Biochemist: The target is AlpA, a putative DNA-binding transcriptional regulator from Actinomycetes. The site is a mostly helical surface mixing hydrophobic and charged side chains, and the binder is a nanobody, numbered sequentially rather than by an antibody scheme.

Target: MPRSTMVKRPVVAKAVHDGPEEFLTLAEFCKALKISRQTFYDWRQKGTAPTCHVLPNRQIRIALADYKTWLNERKDVA

Starting nanobody: EVQLVESGGGLVQPGGSLTLSCAASGFTVSTNLMAWYRQAPGKKRELVAGITPLGKRVYMDSVKGRFTISRDNAKNSVYLQMNSLRAEDTAVYYCARIVVDRSRGGRLTFSWGQGTLVTVSS

Computed backbone of the complex, before any changes:
């Protein structure tokens, strides 16, 4: 997929957020959890999905910081 | 039968290094969300590092630059390389597979290993 002319952060980014990978796409999130997009939308409607950002073209991004917070908050402990 | 077997824990001096291993069976590591969590005495279990099927990695802030999560798909294993270890890294470390449990209304379900103890002490 060609990247459009969007502005990229400098490659010398601080290591605070894993540098080159600050977001998951919706497809990546769904693949990681083996869910459909519809399941994700259902979770958003219920308020149980991670915080996400809707881009102007309606694409969804999930910041890695929000993703790790979401994982940490939803762990079950046996 | 999903199994996760951690190994590689031990006693190490501050500044030292350890490599933790997680051998998985009953599922394929490369197609699952895998993570390391840790639990220090009297504290809640917390996410240390995670790796997605597409190889995106997340780390808790206090371990960034010191710890590296990786996997070996041929050995169906996940690793945690821990460098520059500190006393506060002392904990039981758990390997986890994180999945959606559709029978429980889509809740996240964790398969945990037994844990491996890391003690950082002089």
């Amino acid at each position: 997929m060609p990247r459009s002319t969007m502005v990229k952060r400098p490659v010398v980014a601080k290591a605070v957020h894993d540098g080159p990978e600050e977001f998951l796409t919706l497809a990546e999130f769904c693949k990681a959890l083996k869910i459909s997009r519809q399941t994700f939308y259902d979770w958003r409607q219920k308020g149980t999905a991670p915080t996400c950002h809707v881009l102007p073209n309606r694409q969804i991004r999930i910041a890695l910081a929000d993703y790790k917070t979401w994982l940490n908050e939803r762990k079950d402990v046996a | 039968e999903v199994q996760l077997v951690e190994s590689g824990g031990g006693l190490v001096q501050p500044g030292g290094s350890l490599t933790l291993s997680c051998a998985a069976s009953g599922f394929t590591v490369s197609t699952n969300l895998m993570a390391w969590y840790r639990q220090a005495p009297g504290k809640k279990r917390e996410l240390v590092a995670g790796i997605t099927p597409l190889g995106k990695r997340v780390y808790m802030d206090s371990v960034k630059g010191r710890f590296t999560i990786s996997r070996d798909n041929a050995k169906n294993s996940v690793y945690l390389q821990m460098n520059s270890l500190r006393a506060e890294d002392t904990a039981v470390y758990y390997c986890a597979r994180i999945v959606v449990d559709r029978s429980r209304g889509g809740r996240l379900t964790f398969s945990w290993g037994q844990g491996t103890l890391v003690t950082v002490s002089s």

Structural biologist: The structures and effects on binding all come from a prediction model, so they are plausible estimates rather than measurements. Each trial is compared with the best design so far, the template.

Biochemist: The first trial combines L33V, G55H and L108D. What do the original residues touch, and what happens?

Structural biologist: Binder Leu33 in CDR1 grazes the target, Gly55 in CDR2 has no steady partner, and Leu108 in CDR3 rests against target Trp70 and Arg74. Predicted affinity falls, and the variant has no reliable pose. Putting a charge beside Trp70 may hurt, but the changes cannot be separated.

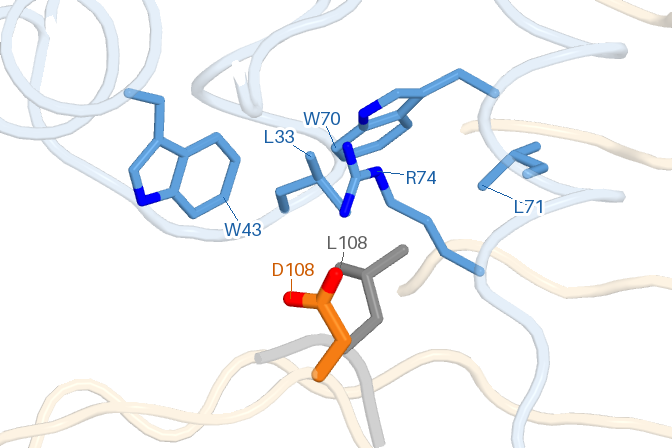
L108D overlaid on the template pose, with the old side chain gray, the new one orange, and target residues including Trp70 and Arg74 blue. In every panel, a dashed line is a polar contact in that particular model; only those that persist from model to model count as bonds in the text.

Biochemist: What about T109R, next door in CDR3?

Structural biologist: Thr109 makes no lasting contact, and the change is predicted to be neutral. Arginine finds no partner either, which probably explains it, although binder Arg45 stops packing against target Lys75. The template keeps threonine.

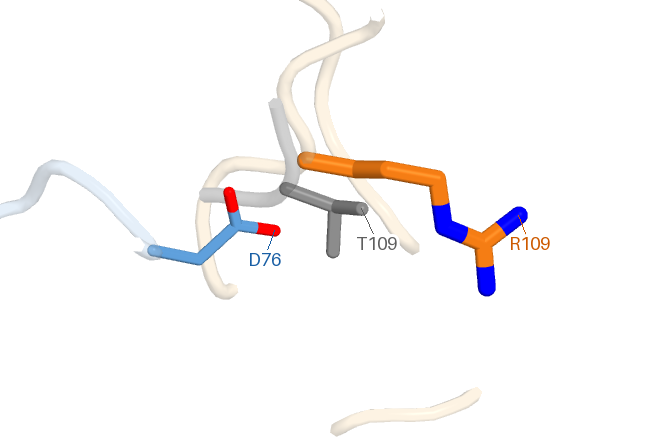
T109R with target Asp76.

Biochemist: And L108W, enlarging the residue against target Trp70 and Arg74?

Structural biologist: That is a predicted loss. The complex cannot be placed with confidence, so I can only infer that tryptophan is too bulky for the space leucine fills.

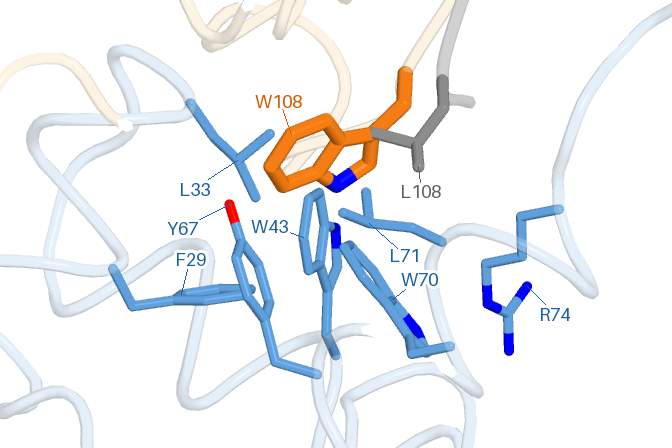
L108W overlaid on the template pose, near target Trp43, Trp70 and Arg74.

Biochemist: How does L33D fare in CDR1?

Structural biologist: Binder Leu33 lightly brushes target Ala32, Leu33, Tyr67 and Leu71. The variant is expected to be a weaker binder. Its pose is uncertain, but such nonpolar neighbours would do little to repay a carboxylate for giving up water.

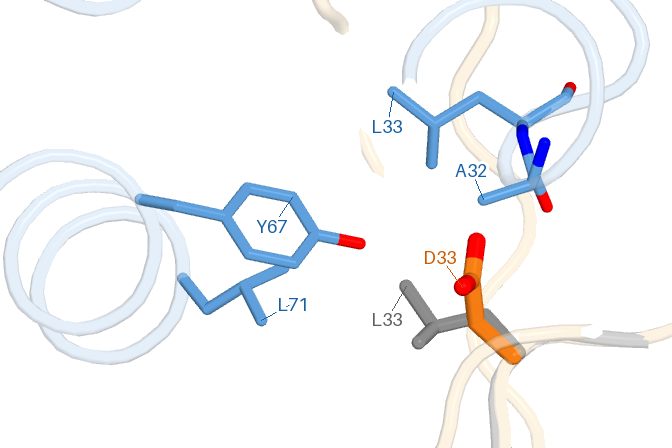
Binder L33D overlaid on the template pose, near target Ala32, Leu33, Tyr67 and Leu71.

Biochemist: Suppose P53V, Y59K and F110D come together.

Structural biologist: In CDR2, Pro53 sits on target Ala32 and the Tyr59 backbone hydrogen-bonds to target Lys68, while Phe110 in CDR3 lies along target Arg74, Lys75 and Asp76. The set is predicted to be deleterious and gives no dependable structure. Losing the broad ring of Phe110 is one possible cause.

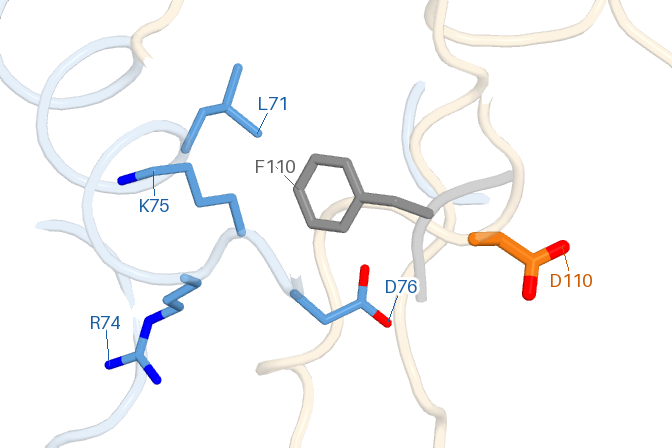
F110D overlaid on the template pose, beside target Arg74, Lys75 and Asp76.

Biochemist: What does L54Y do?

Structural biologist: Leu54 in CDR2 leans on target Glu28 and Lys31. Tyrosine is inferior by the score, with no trustworthy pose. Leucine may fit the carbon stems of those charged side chains better than a rigid ring does.

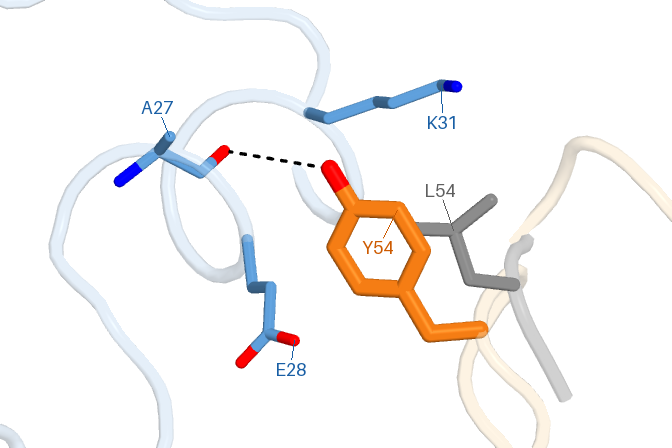
L54Y with target Ala27, Glu28 and Lys31.

Biochemist: And N32T, in CDR1?

Structural biologist: Asn32 only skims target Lys34. Predicted affinity is about unchanged, so the template stays. Threonine skims the same residue, and shifts elsewhere may cancel: binder Arg104 gains a salt bridge to target Asp76, for instance, while binder Arg102 loses its hydrogen bond to the Lys34 backbone.

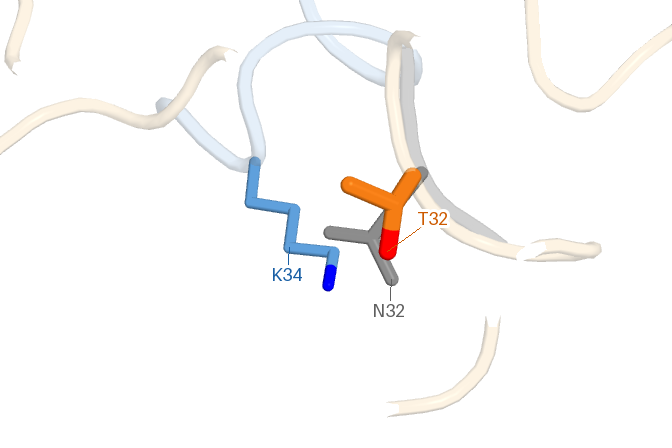
N32T with target Lys34.

Biochemist: L108E puts an acid where leucine meets target Trp70 and Arg74. What follows?

Structural biologist: Predicted affinity falls, and no clear pose emerges. Glutamate could in principle pair with Arg74, but the variants here suggest that hydrophobic packing of the right size matters more.

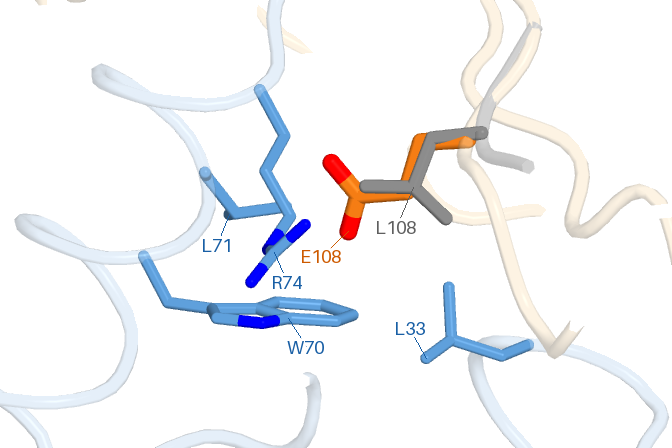
L108E overlaid on the template pose, near target Trp70, Leu71 and Arg74.

Biochemist: How about T52I, V58A and F110W?

Structural biologist: In CDR2, Thr52 touches target Ala32 and Val58 touches target Leu64 and Lys68. Binder Phe110 covers target Arg74 to Asp76. Together the changes give a predicted loss, with the pose unresolved. Alanine may leave a gap, or either larger residue may crowd its neighbours.

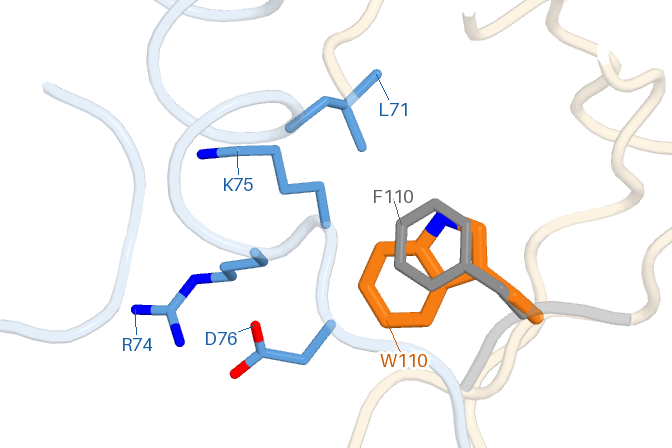
F110W with target Leu71, Arg74, Lys75 and Asp76.

Biochemist: What happens with R102F in CDR3?

Structural biologist: Arg102 hydrogen-bonds to the backbone of target Lys34. Predicted affinity rises, and R102F enters the template. Phenylalanine packs against target Ile35, suggesting that nonpolar contact is worth more here than a hydrogen bond from a flexible arginine.

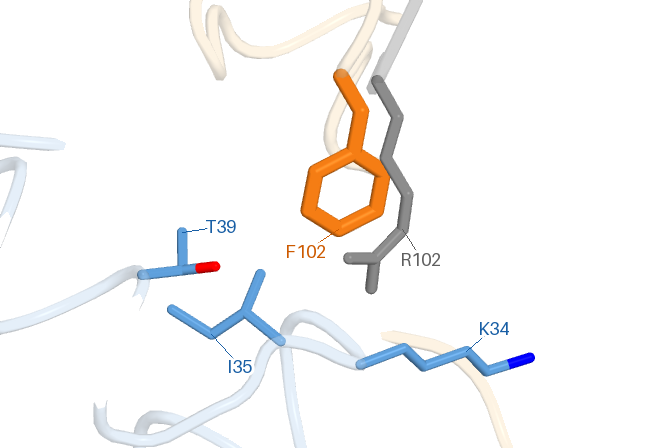
R102F with target Lys34, Ile35 and Thr39.

Biochemist: And G105W, in the same loop?

Structural biologist: Gly105 just reaches target Lys46. The predicted loss is large, and the binding geometry is uncertain. The loop may need glycine's backbone freedom or lack room for a side chain.

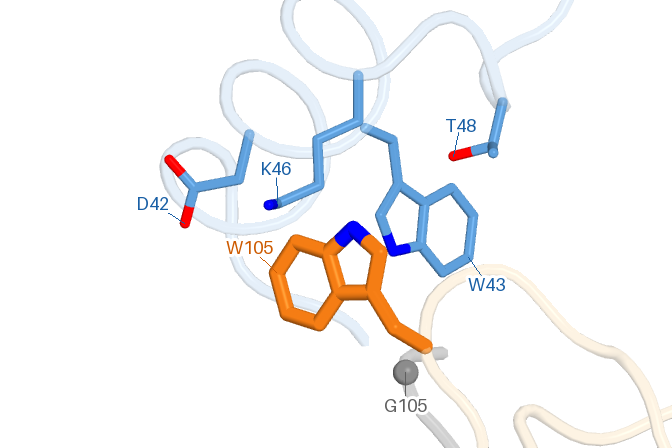
G105W with target Asp42, Trp43 and Lys46.

Biochemist: What of V100I, G105D and G106Y together?

Structural biologist: Val100 nestles among target Leu33, Ile35 and Trp43, while Gly105 and Gly106 graze target Lys46 and Trp43, respectively. This is expected to be a much weaker binder, and it has no convincing pose. Replacing Gly105 is again a suspect, though this trial does not isolate it.

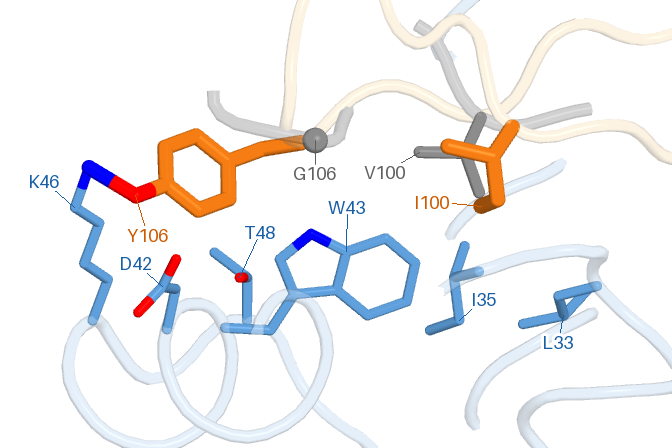
V100I and G106Y with target Leu33, Ile35, Trp43 and Lys46.

Biochemist: How does T52F compare with the template?

Structural biologist: Thr52 lies against target Ala32, and phenylalanine is predicted to be deleterious. There are no reliable new contacts to inspect, but tight space would fit both this result and the trial containing T52I.

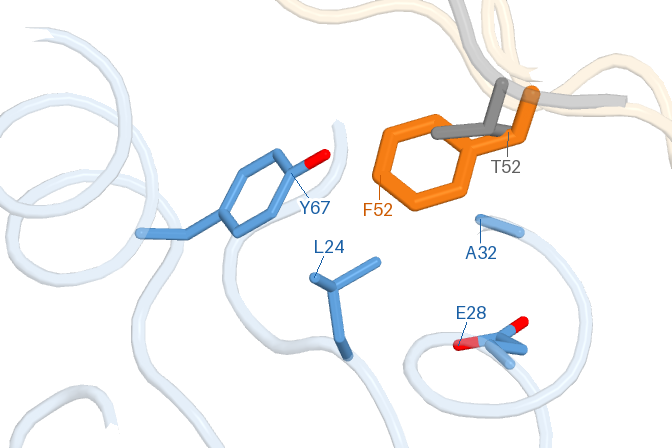
T52F with target Leu24, Glu28, Ala32 and Tyr67.

Biochemist: And Y59T?

Structural biologist: Tyr59 holds target Lys68 through its backbone. The change brings a predicted gain and is carried forward. Threonine keeps that bond, while binder Met60 now packs against Lys68, the binder Thr31 backbone bonds to target Lys34, and binder Arg45 leaves target Val77. The effect may be indirect, since the local contact does not explain it.

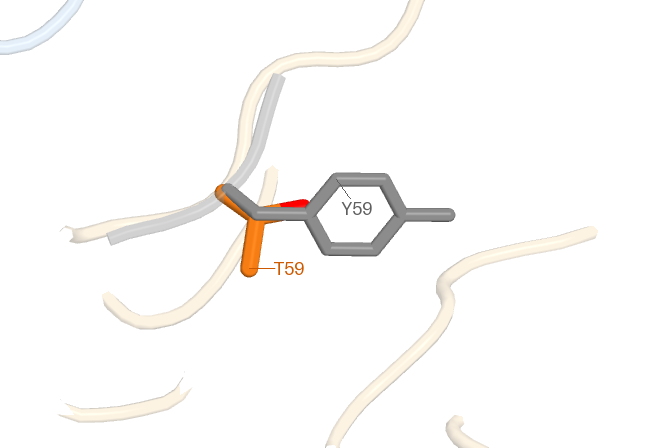
Y59T, with no target residue close enough to draw.

Biochemist: What comes of L33I, P53N and L108F?

Structural biologist: Binder Leu33 brushes the patch around target Leu71, Pro53 meets target Ala32, and Leu108 meets target Trp70 and Arg74. Predicted affinity falls sharply, leaving no credible pose. A ring at 108 may fit poorly, as L108W suggests, but the other changes could contribute.

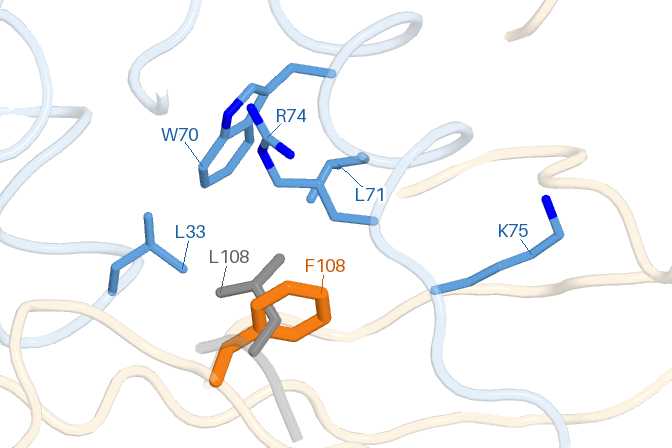
L108F overlaid on the template pose, near target Trp70, Leu71 and Arg74.

Biochemist: What about V58F?

Structural biologist: In the current template, Val58 contacts target Leu64, Tyr67 and Lys68. Phenylalanine is predicted to be beneficial and joins the template. It keeps those partners and reaches target Leu71, probably filling hydrophobic space that valine leaves open. Binder Leu33 also settles against Leu71, and binder Leu108 against target Leu33, though the Thr31 and Thr52 contacts of the binder lapse.

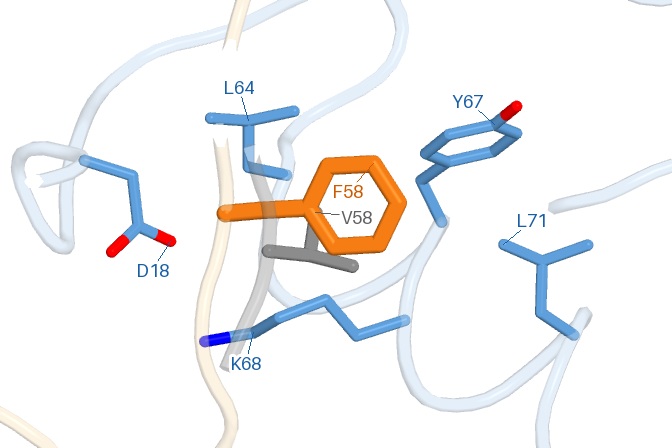
V58F with target Leu64, Tyr67, Lys68 and Leu71.

Biochemist: And P53M, R57H and F110W?

Structural biologist: Pro53 rests on target Ala32, Arg57 scarcely meets target Leu64, and Phe110 lies on target Arg74 and Lys75. The variant is far inferior by the score. Met53 shifts to target Lys31 and Lys34, His57 has no steady partner, and Trp110 adds target Asp76. These contacts do not explain the drop, though losing proline might loosen CDR2.

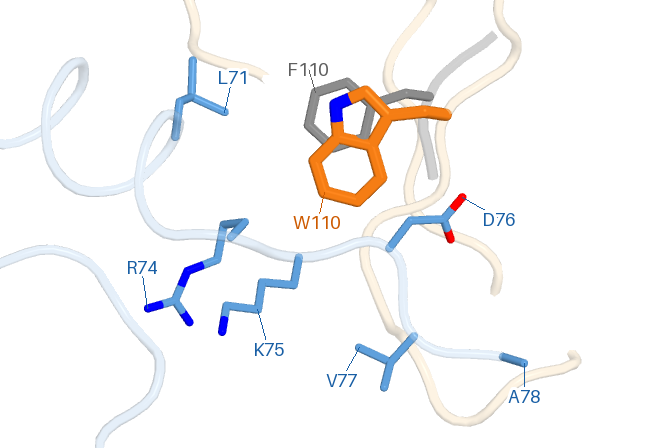
F110W with target Arg74, Lys75, Asp76 and Val77.

Biochemist: How do K56I, T59Y and G106Y fare?

Structural biologist: Lys56 in CDR2 bonds to the backbone of target Phe23, touches target Leu24 and forms a salt bridge with target Glu28. The Thr59 backbone bonds to target Lys68, and Gly106 grazes target Trp43. The combination is expected to be a stronger binder and becomes the template.

Ile56 packs against Leu24 and Glu28, and the restored Tyr59 keeps the backbone bond. Tyr106 lies on target Thr39 and Trp43, with a backbone hydrogen bond to the latter. Added packing plausibly outweighs the lost polar bonds, but no single change can take the credit. Tyr106 is at least tolerated here, which points toward V100I or G105D in its earlier trial.

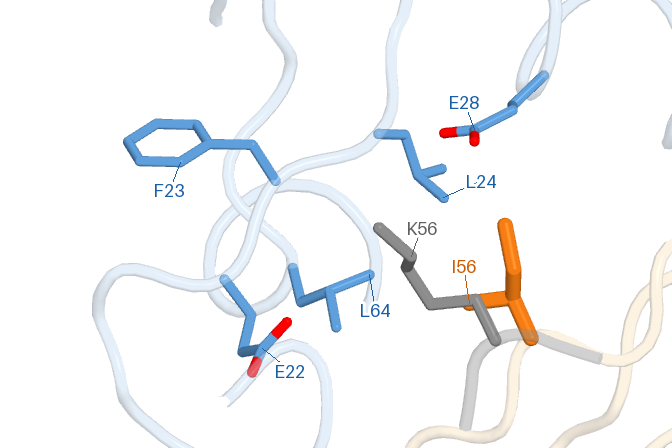
K56I with target Phe23, Leu24 and Glu28.

Biochemist: What does V100D do?

Structural biologist: Val100 sits among target Leu33, Ile35 and Trp43. Aspartate gives a large predicted loss. It still touches Ile35 and Trp43 but loses Leu33, and binder Tyr106 comes off target Thr39. Burying a charge in this hydrophobic cluster is the likely cost.

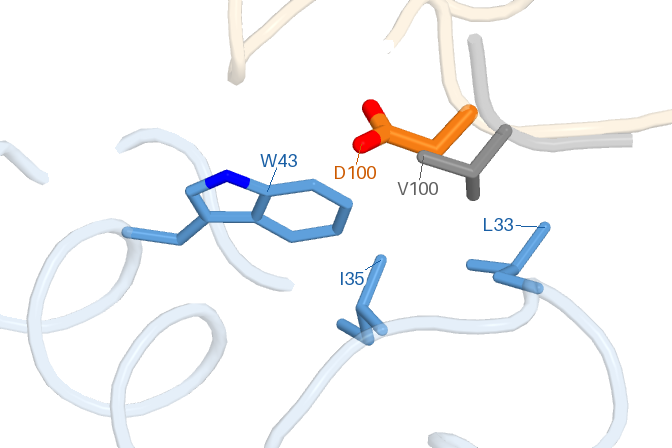
V100D with target Leu33, Ile35 and Trp43.

Biochemist: Which design is best overall?

Structural biologist: The template carrying K56I, V58F, R102F and G106Y, with position 59 back at tyrosine. Its predicted binding is far better than that of the start, and its modelled interface is moderately confident.

Final nanobody: EVQLVESGGGLVQPGGSLTLSCAASGFTVSTNLMAWYRQAPGKKRELVAGITPLGIRFYMDSVKGRFTISRDNAKNSVYLQMNSLRAEDTAVYYCARIVVDFSRGYRLTFSWGQGTLVTVSS

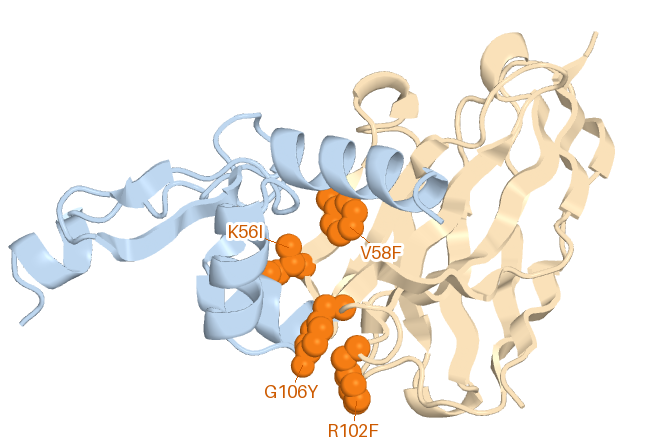
The final complex, with the target pale blue, the binder pale orange, and side chains that differ from the start as orange spheres.

Biochemist: So what does this target want from a binder?

Structural biologist: The predictions favor well-fitted hydrophobic side chains: aromatic Phe58 against target Leu64, Tyr67 and Leu71, compact Val100 against target Leu33, Ile35 and Trp43, and aliphatic Leu108 against target Trp70 and Arg74. They also favor Phe102, although its contact with target Ile35 does not persist in the final model. Ile56 and Tyr106 are supported only as part of a combination. Binder Phe110 and framework residues Tyr37, Arg45, Leu47 and Asp61 hold the target stretch from Lys68 to Lys75, though those framework positions are untested.

On the binder, the predictions argue against acids at 33, 100 and 108, and against large rings at 52, 54, 105 and 108. Extra bulk appears to help only where the target leaves nonpolar surface within reach and room to cover it.